# Mutating a nanobody against a PaaI family thioesterase

The target, a PaaI family thioesterase from Vallitalea: MDMKNVVLKDDYIEARIDITDFYDQSYGIVHGGLTITFAETLAGLGSKNILDEDYMAVGQNITANHLRPKKIGGFLQGIGRLIHRGKRTHLWTIEIKDEKNKLISIVNVTNAIMELYSIKLEKGEK

The starting nanobody, numbered sequentially along its chain: QVQLQESGGGLVQAGGSLRLSCAASGTISSIRFNGWYRQAPGKERELVASIFFSGFTYYADSVKGRFTISRDNAKNTVYLQMNSLKPEDTAVYYCAVITFSEGSTIKFELYWGQGTQVTVSS

All structures and outcomes here came from comparing computational predictions, and none was measured.

Round 1. I98V + T105H was predicted to bind worse than the starting design, which remained the template. Shortening CDR3 residue 98 traded contact with the target's I29 and L34 for contact with T37, while residue 105 only grazed target D2 in either form. The lost hydrophobic packing was the likelier cause.

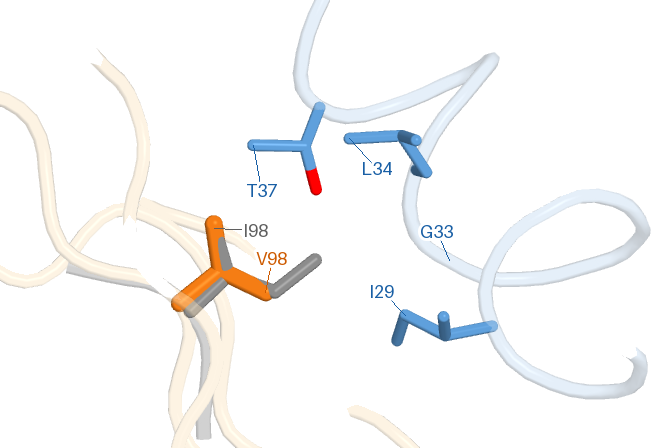
I98V beside target I29, L34 and T37, with the old side chain gray, the new one orange and target residues blue. Dashes in these pictures mark polar contacts in a single prediction; the text goes by what most predictions agree on, which may be fewer bonds.

Round 2. With F56I + I98V + T105L + F108S, predicted binding was much weaker, and no reliable complex emerged. The binder's F108 had nestled among target M1, I17, T37, F38 and T41, a space that a small, polar serine could hardly fill. That made F108S a suspect, although the other mutations may have contributed.

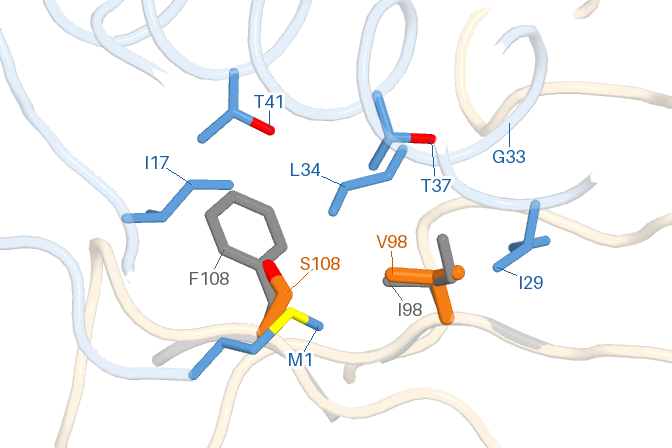
F108S and I98V laid onto the earlier pose, near target M1, I17, I29, L34, T37 and T41.

Round 3. F33W + F53M was predicted to bind far more weakly, leaving its placement uncertain. In CDR1, F33 had rested against target I29, G33 and T37, whereas CDR2's F53 had only brushed target E40. Tryptophan may have been too bulky to lie against the helix around G33.

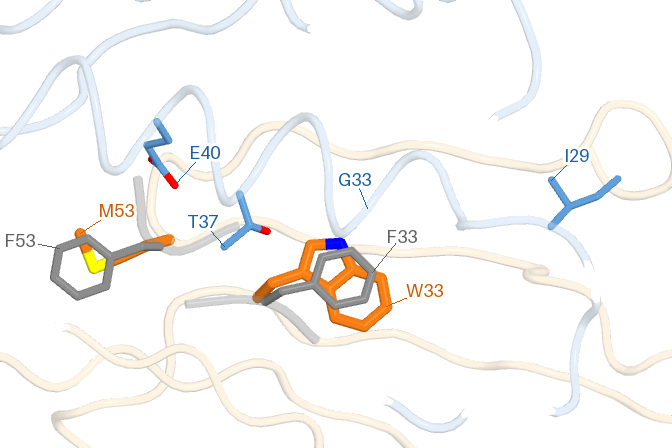
F33W and F53M with target I29, G33, T37 and E40.

Round 4. Predicted binding fell sharply with S54A + I98V, and the model could not place the nanobody with confidence. The binder's S54 had hydrogen-bonded to target E40 through both backbone and side chain. Alanine lacks the hydroxyl, a loss that may have compounded the shortening at 98.

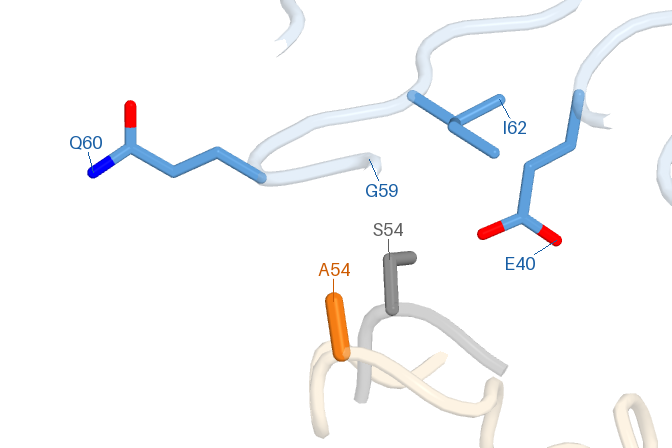
S54A with target E40, G59, Q60 and I62.

Round 5. R32K + F100Y was predicted to bind worse. The binder's R32 had leaned on target T37, which lysine scarcely reached, while Y100 kept the contact with target T41. Elsewhere, binder Y58 gained target H66, but F33 lost target I29, Y37 lost target G28, and S54 lost its backbone bond to target E40. Either mutation could have shifted the fit.

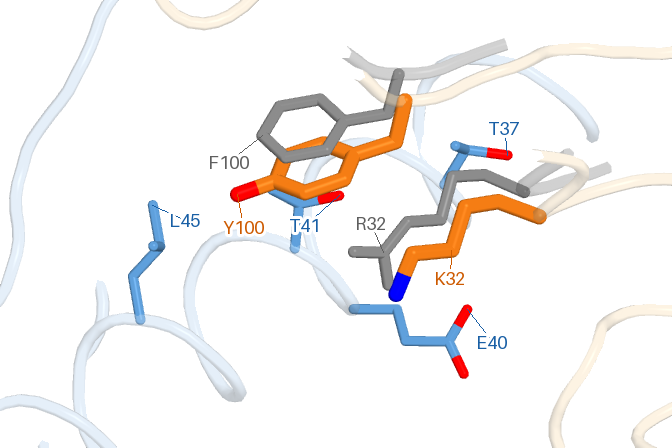
F100Y and R32K with target T37, E40, T41 and L45.

Round 6. F100L was predicted to bind more tightly and became the template. Leucine kept the contact with target T41, and the binder's I106 now reached target L45. A smaller side chain that was still hydrophobic may have let CDR3 settle closer to this helix.

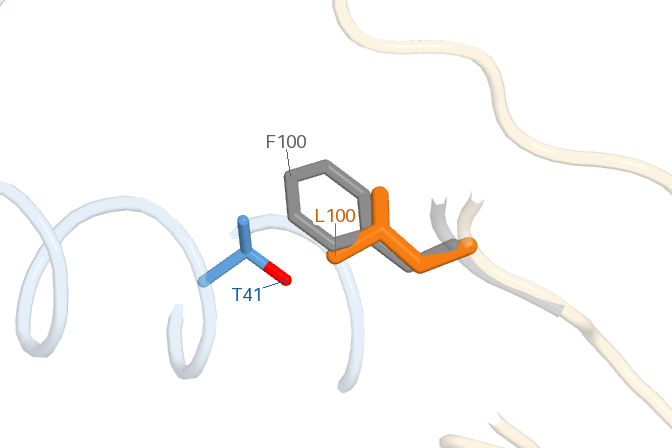
F100L beside target T41.

Round 7. K107R left predicted binding essentially unchanged and was not kept. Where lysine had skimmed target M1 and D2, arginine formed a salt bridge with D2. Binder F108 gained target M3, but I98 lost target T37. The changes may have offset each other, or the charge pair may have added little in competition with water.

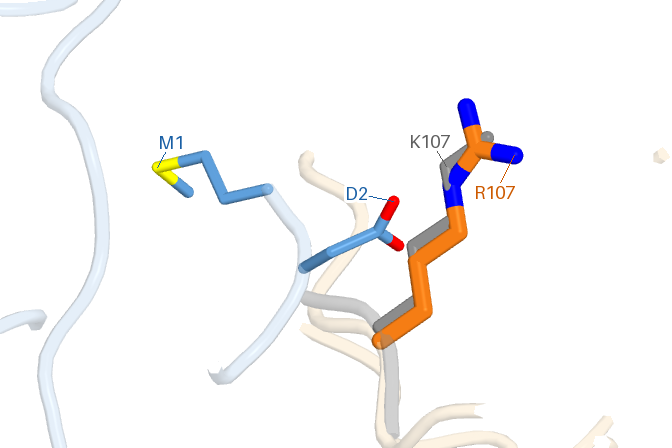
K107R with target M1 and D2.

Round 8. For S54H + I106N, predicted binding was far weaker, with no dependable binding orientation. Histidine put a ring where serine had bonded to target E40. Asparagine could in principle retain I106's backbone bond to target M3, but was a poor match for the greasy side chains of target M3 and L45. Both mutations were plausible liabilities.

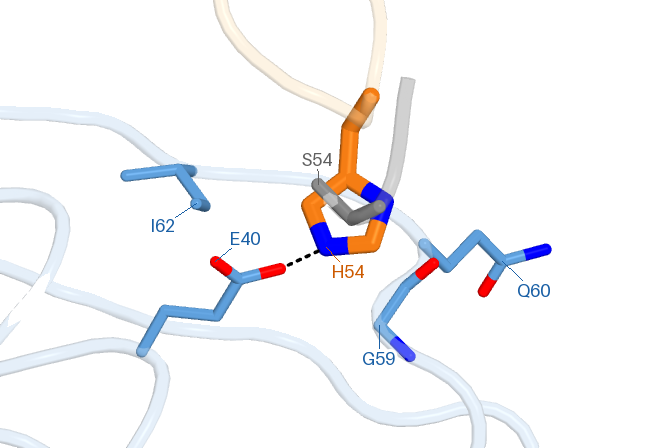
S54H with target E40, G59, Q60 and I62.

Round 9. F33Q + L100K was predicted to bind more weakly. Glutamine stayed against target G33 but lost I29, and lysine hardly met target T41. The binder's S54 also let go of target E40 and G59, despite new contacts made by binder Y58 and I106. Both mutated positions seemed to prefer more hydrophobic side chains.

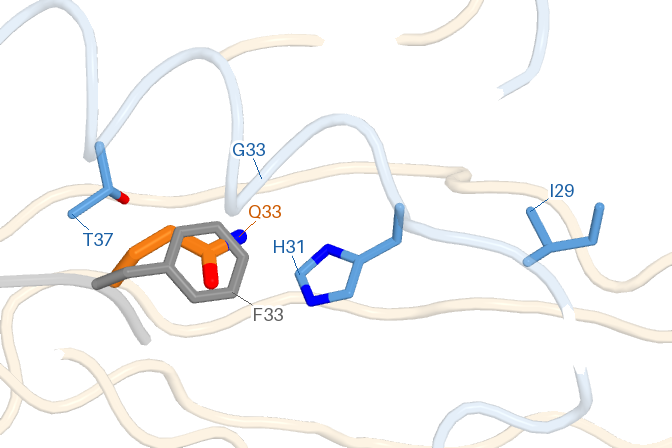
F33Q with target I29, H31, G33 and T37.

Round 10. F108Y was predicted to bind far worse, and no trustworthy complex was found. The only addition was a hydroxyl, on a binder ring surrounded by target M1, I17, T37, F38 and T41. That largely nonpolar pocket probably offered it too little room or no hydrogen-bonding partner.

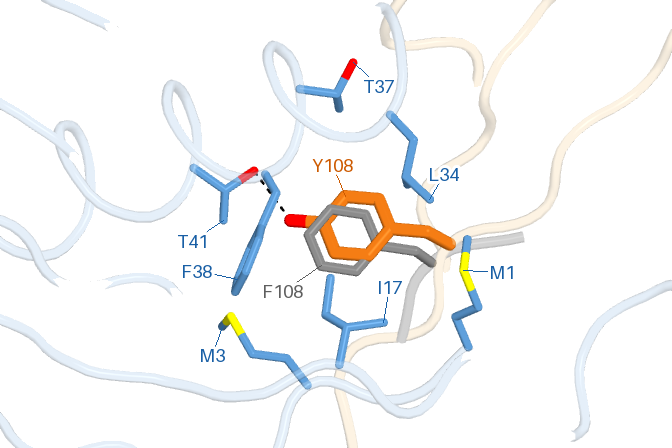
F108Y among target M1, M3, I17, L34, T37, F38 and T41.

Round 11. Predicted binding was weaker with S54I + T105I. The binder's I54 lay against target G59 and I62 but made no hydrogen bonds to E40, while I105 pressed against target D2. The added packing apparently could not repay the loss of a polar partner for the glutamate.

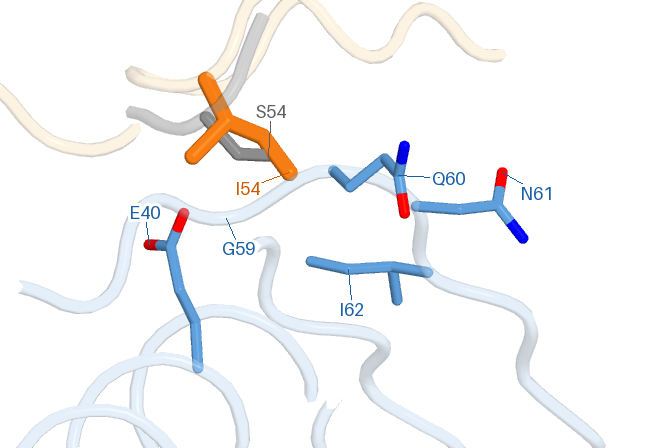
S54I with target E40, G59, Q60, N61 and I62.

Round 12. K107R + L110I was predicted to bind better, and both mutations entered the template. R107 again paired with target D2, which binder T105 now also contacted. I110 kept leucine's contacts with target F22 and I29 and added M1 and Y23. Since K107R alone had been neutral, the gain probably came from isoleucine's differently branched shape, perhaps helped by the arginine.

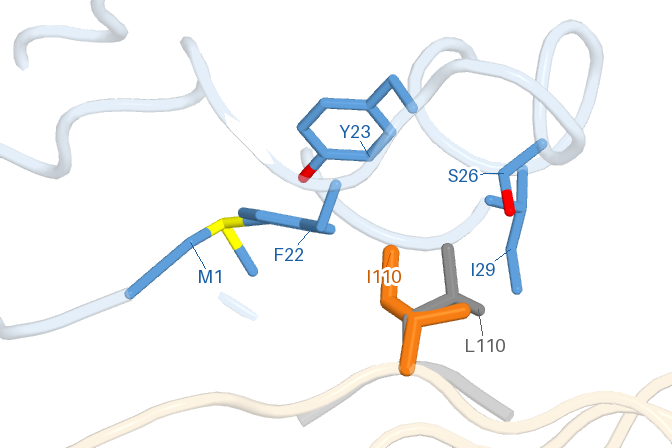
L110I with target M1, F22, Y23, S26 and I29.

Round 13. F52W + F53A + S54K + F56L made predicted binding much weaker. In this reworked CDR2, W52 spread across target I36, T37, E40 and I62, but A53 had no consistent contact and L56 only grazed target I62. K54 lost serine's bonds to target E40 and formed no salt bridge in their place. These losses probably outweighed the larger ring's reach.

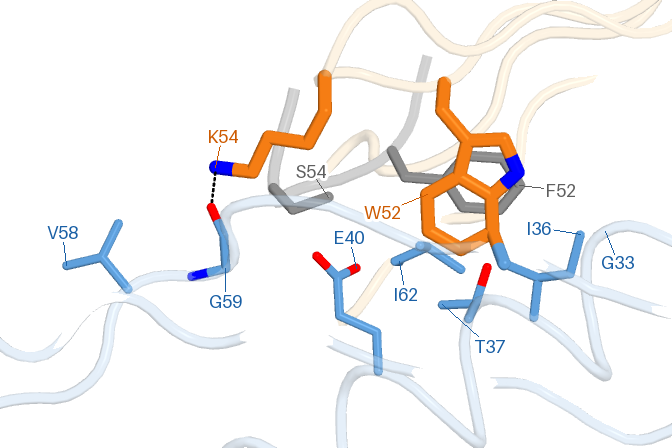
F52W and S54K with target G33, I36, T37, E40, G59 and I62.

Round 14. F56L + A96W + T105R + I110W was predicted to bind much more weakly. L56 kept target I62 and R105 formed a salt bridge with target D2, but W96 found no lasting partner. W110 touched target Y23 and L34 while giving up M1, F22 and I29. Binder S54 also lost its bonds to target E40, suggesting that the added bulk had displaced the nanobody.

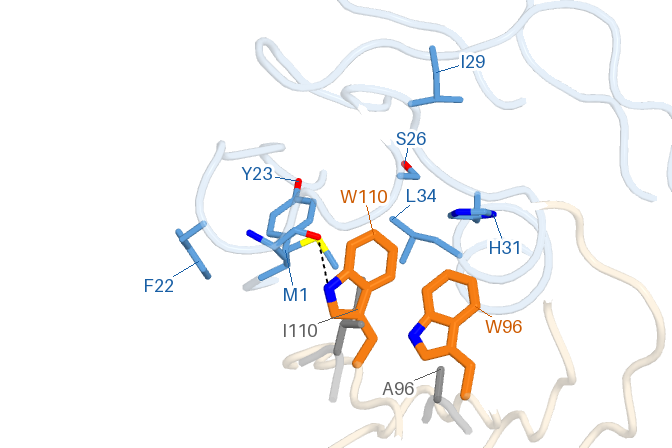
I110W and A96W with target M1, F22, Y23, I29 and L34.

Round 15. S54R was predicted to bind worse. Although its charge complemented target E40, arginine lay along target V58 and G59 instead, and the hydrogen bonds to E40 disappeared. This lone mutation supported the idea that the site needed a short donor in just the right place.

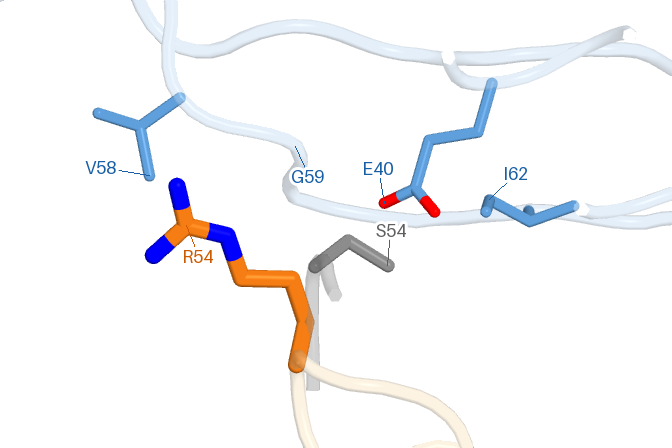
S54R with target E40, V58, G59 and I62.

Round 16. With F108L + I110L, predicted binding weakened. L108 preserved the backbone bond to target M1 but, within the pocket, packed only against F38. L110 retained just target I29. Binder R32 gained a salt bridge to target E40, which apparently did not make up for the thinner hydrophobic packing.

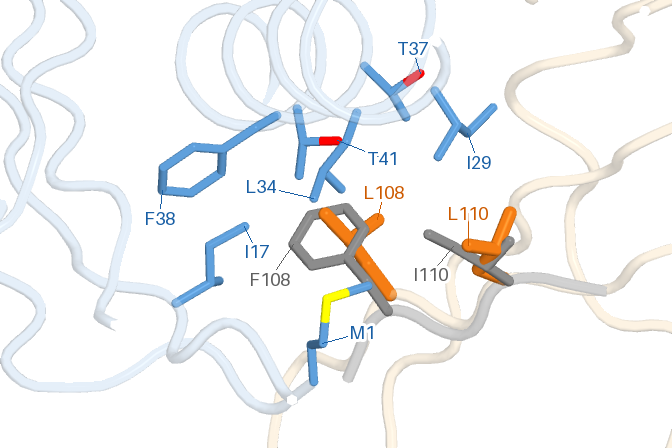
F108L and I110L with target M1, I17, I29, F38 and T41.

Round 17. F33Y + F52N + F53S + Y58E was predicted to bind more tightly and became the template. Y33 kept target I29 and G33, while N52 gave up phenylalanine's packing on target G33 and I36. S53 hydrogen-bonded to target E40, and E58 to target H66. Binder F56 extended onto target I36 and A64, although S54 lost its backbone bond to target E40. The new polar bonds and F56's wider reach may explain the gain, but no mutation was tested alone.

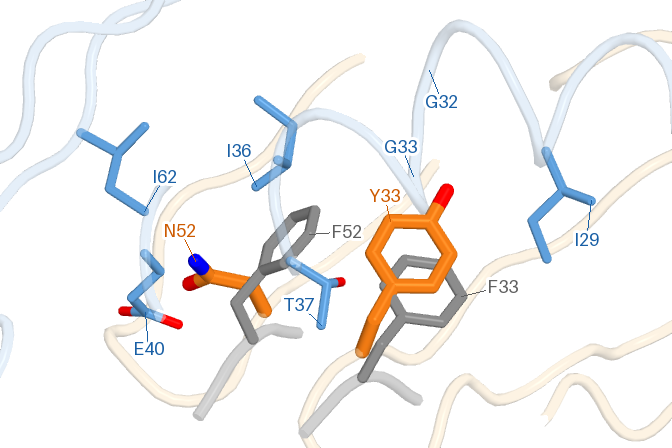
F33Y and F52N with target I29, G33, I36, T37, E40 and I62.

That design was the best overall, carrying F33Y + F52N + F53S + Y58E + F100L + K107R + L110I. It had a confidently modelled interface and was predicted to bind far better than the starting nanobody.

Its sequence: QVQLQESGGGLVQAGGSLRLSCAASGTISSIRYNGWYRQAPGKERELVASINSSGFTEYADSVKGRFTISRDNAKNTVYLQMNSLKPEDTAVYYCAVITLSEGSTIRFEIYWGQGTQVTVSS

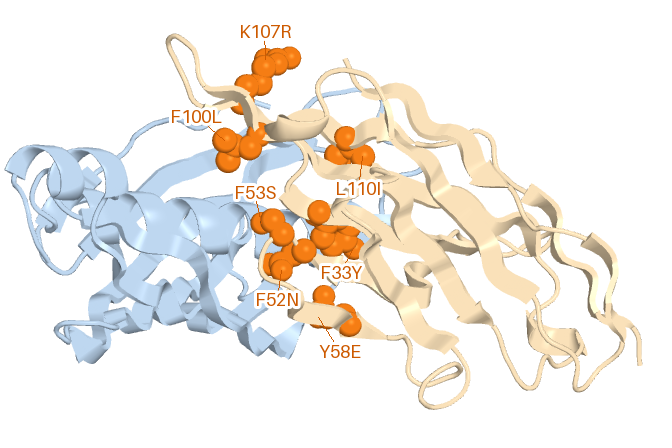
The final complex, with the target pale blue, the binder pale orange and side chains that differ from the start as orange spheres.

For this target, the predictions favor a hydrophobic CDR3 whose backbone pairs with target M1 and M3 through binder residues 108 and 106. They favor phenylalanine at 108, in the pocket around target I17 and F38, and leucine at 100 against target T41. Isoleucine suits 98, 106 and 110, covering target I29, L34, M3, L45 and Y23 between them. Phenylalanine or tyrosine at 33 fits over target I29 and G33.

In CDR2, the predictions favor serine at 54 facing target E40 and phenylalanine at 56 against target I62. S53 and E58, bonding to target E40 and H66, looked useful as part of a group. They argue against tyrosine at 108 and arginine at 54, and, from combined mutations only, against other replacements at those positions, valine at 98 and tryptophan at 33 or 110. An extra salt bridge to target D2 did not by itself improve predicted binding.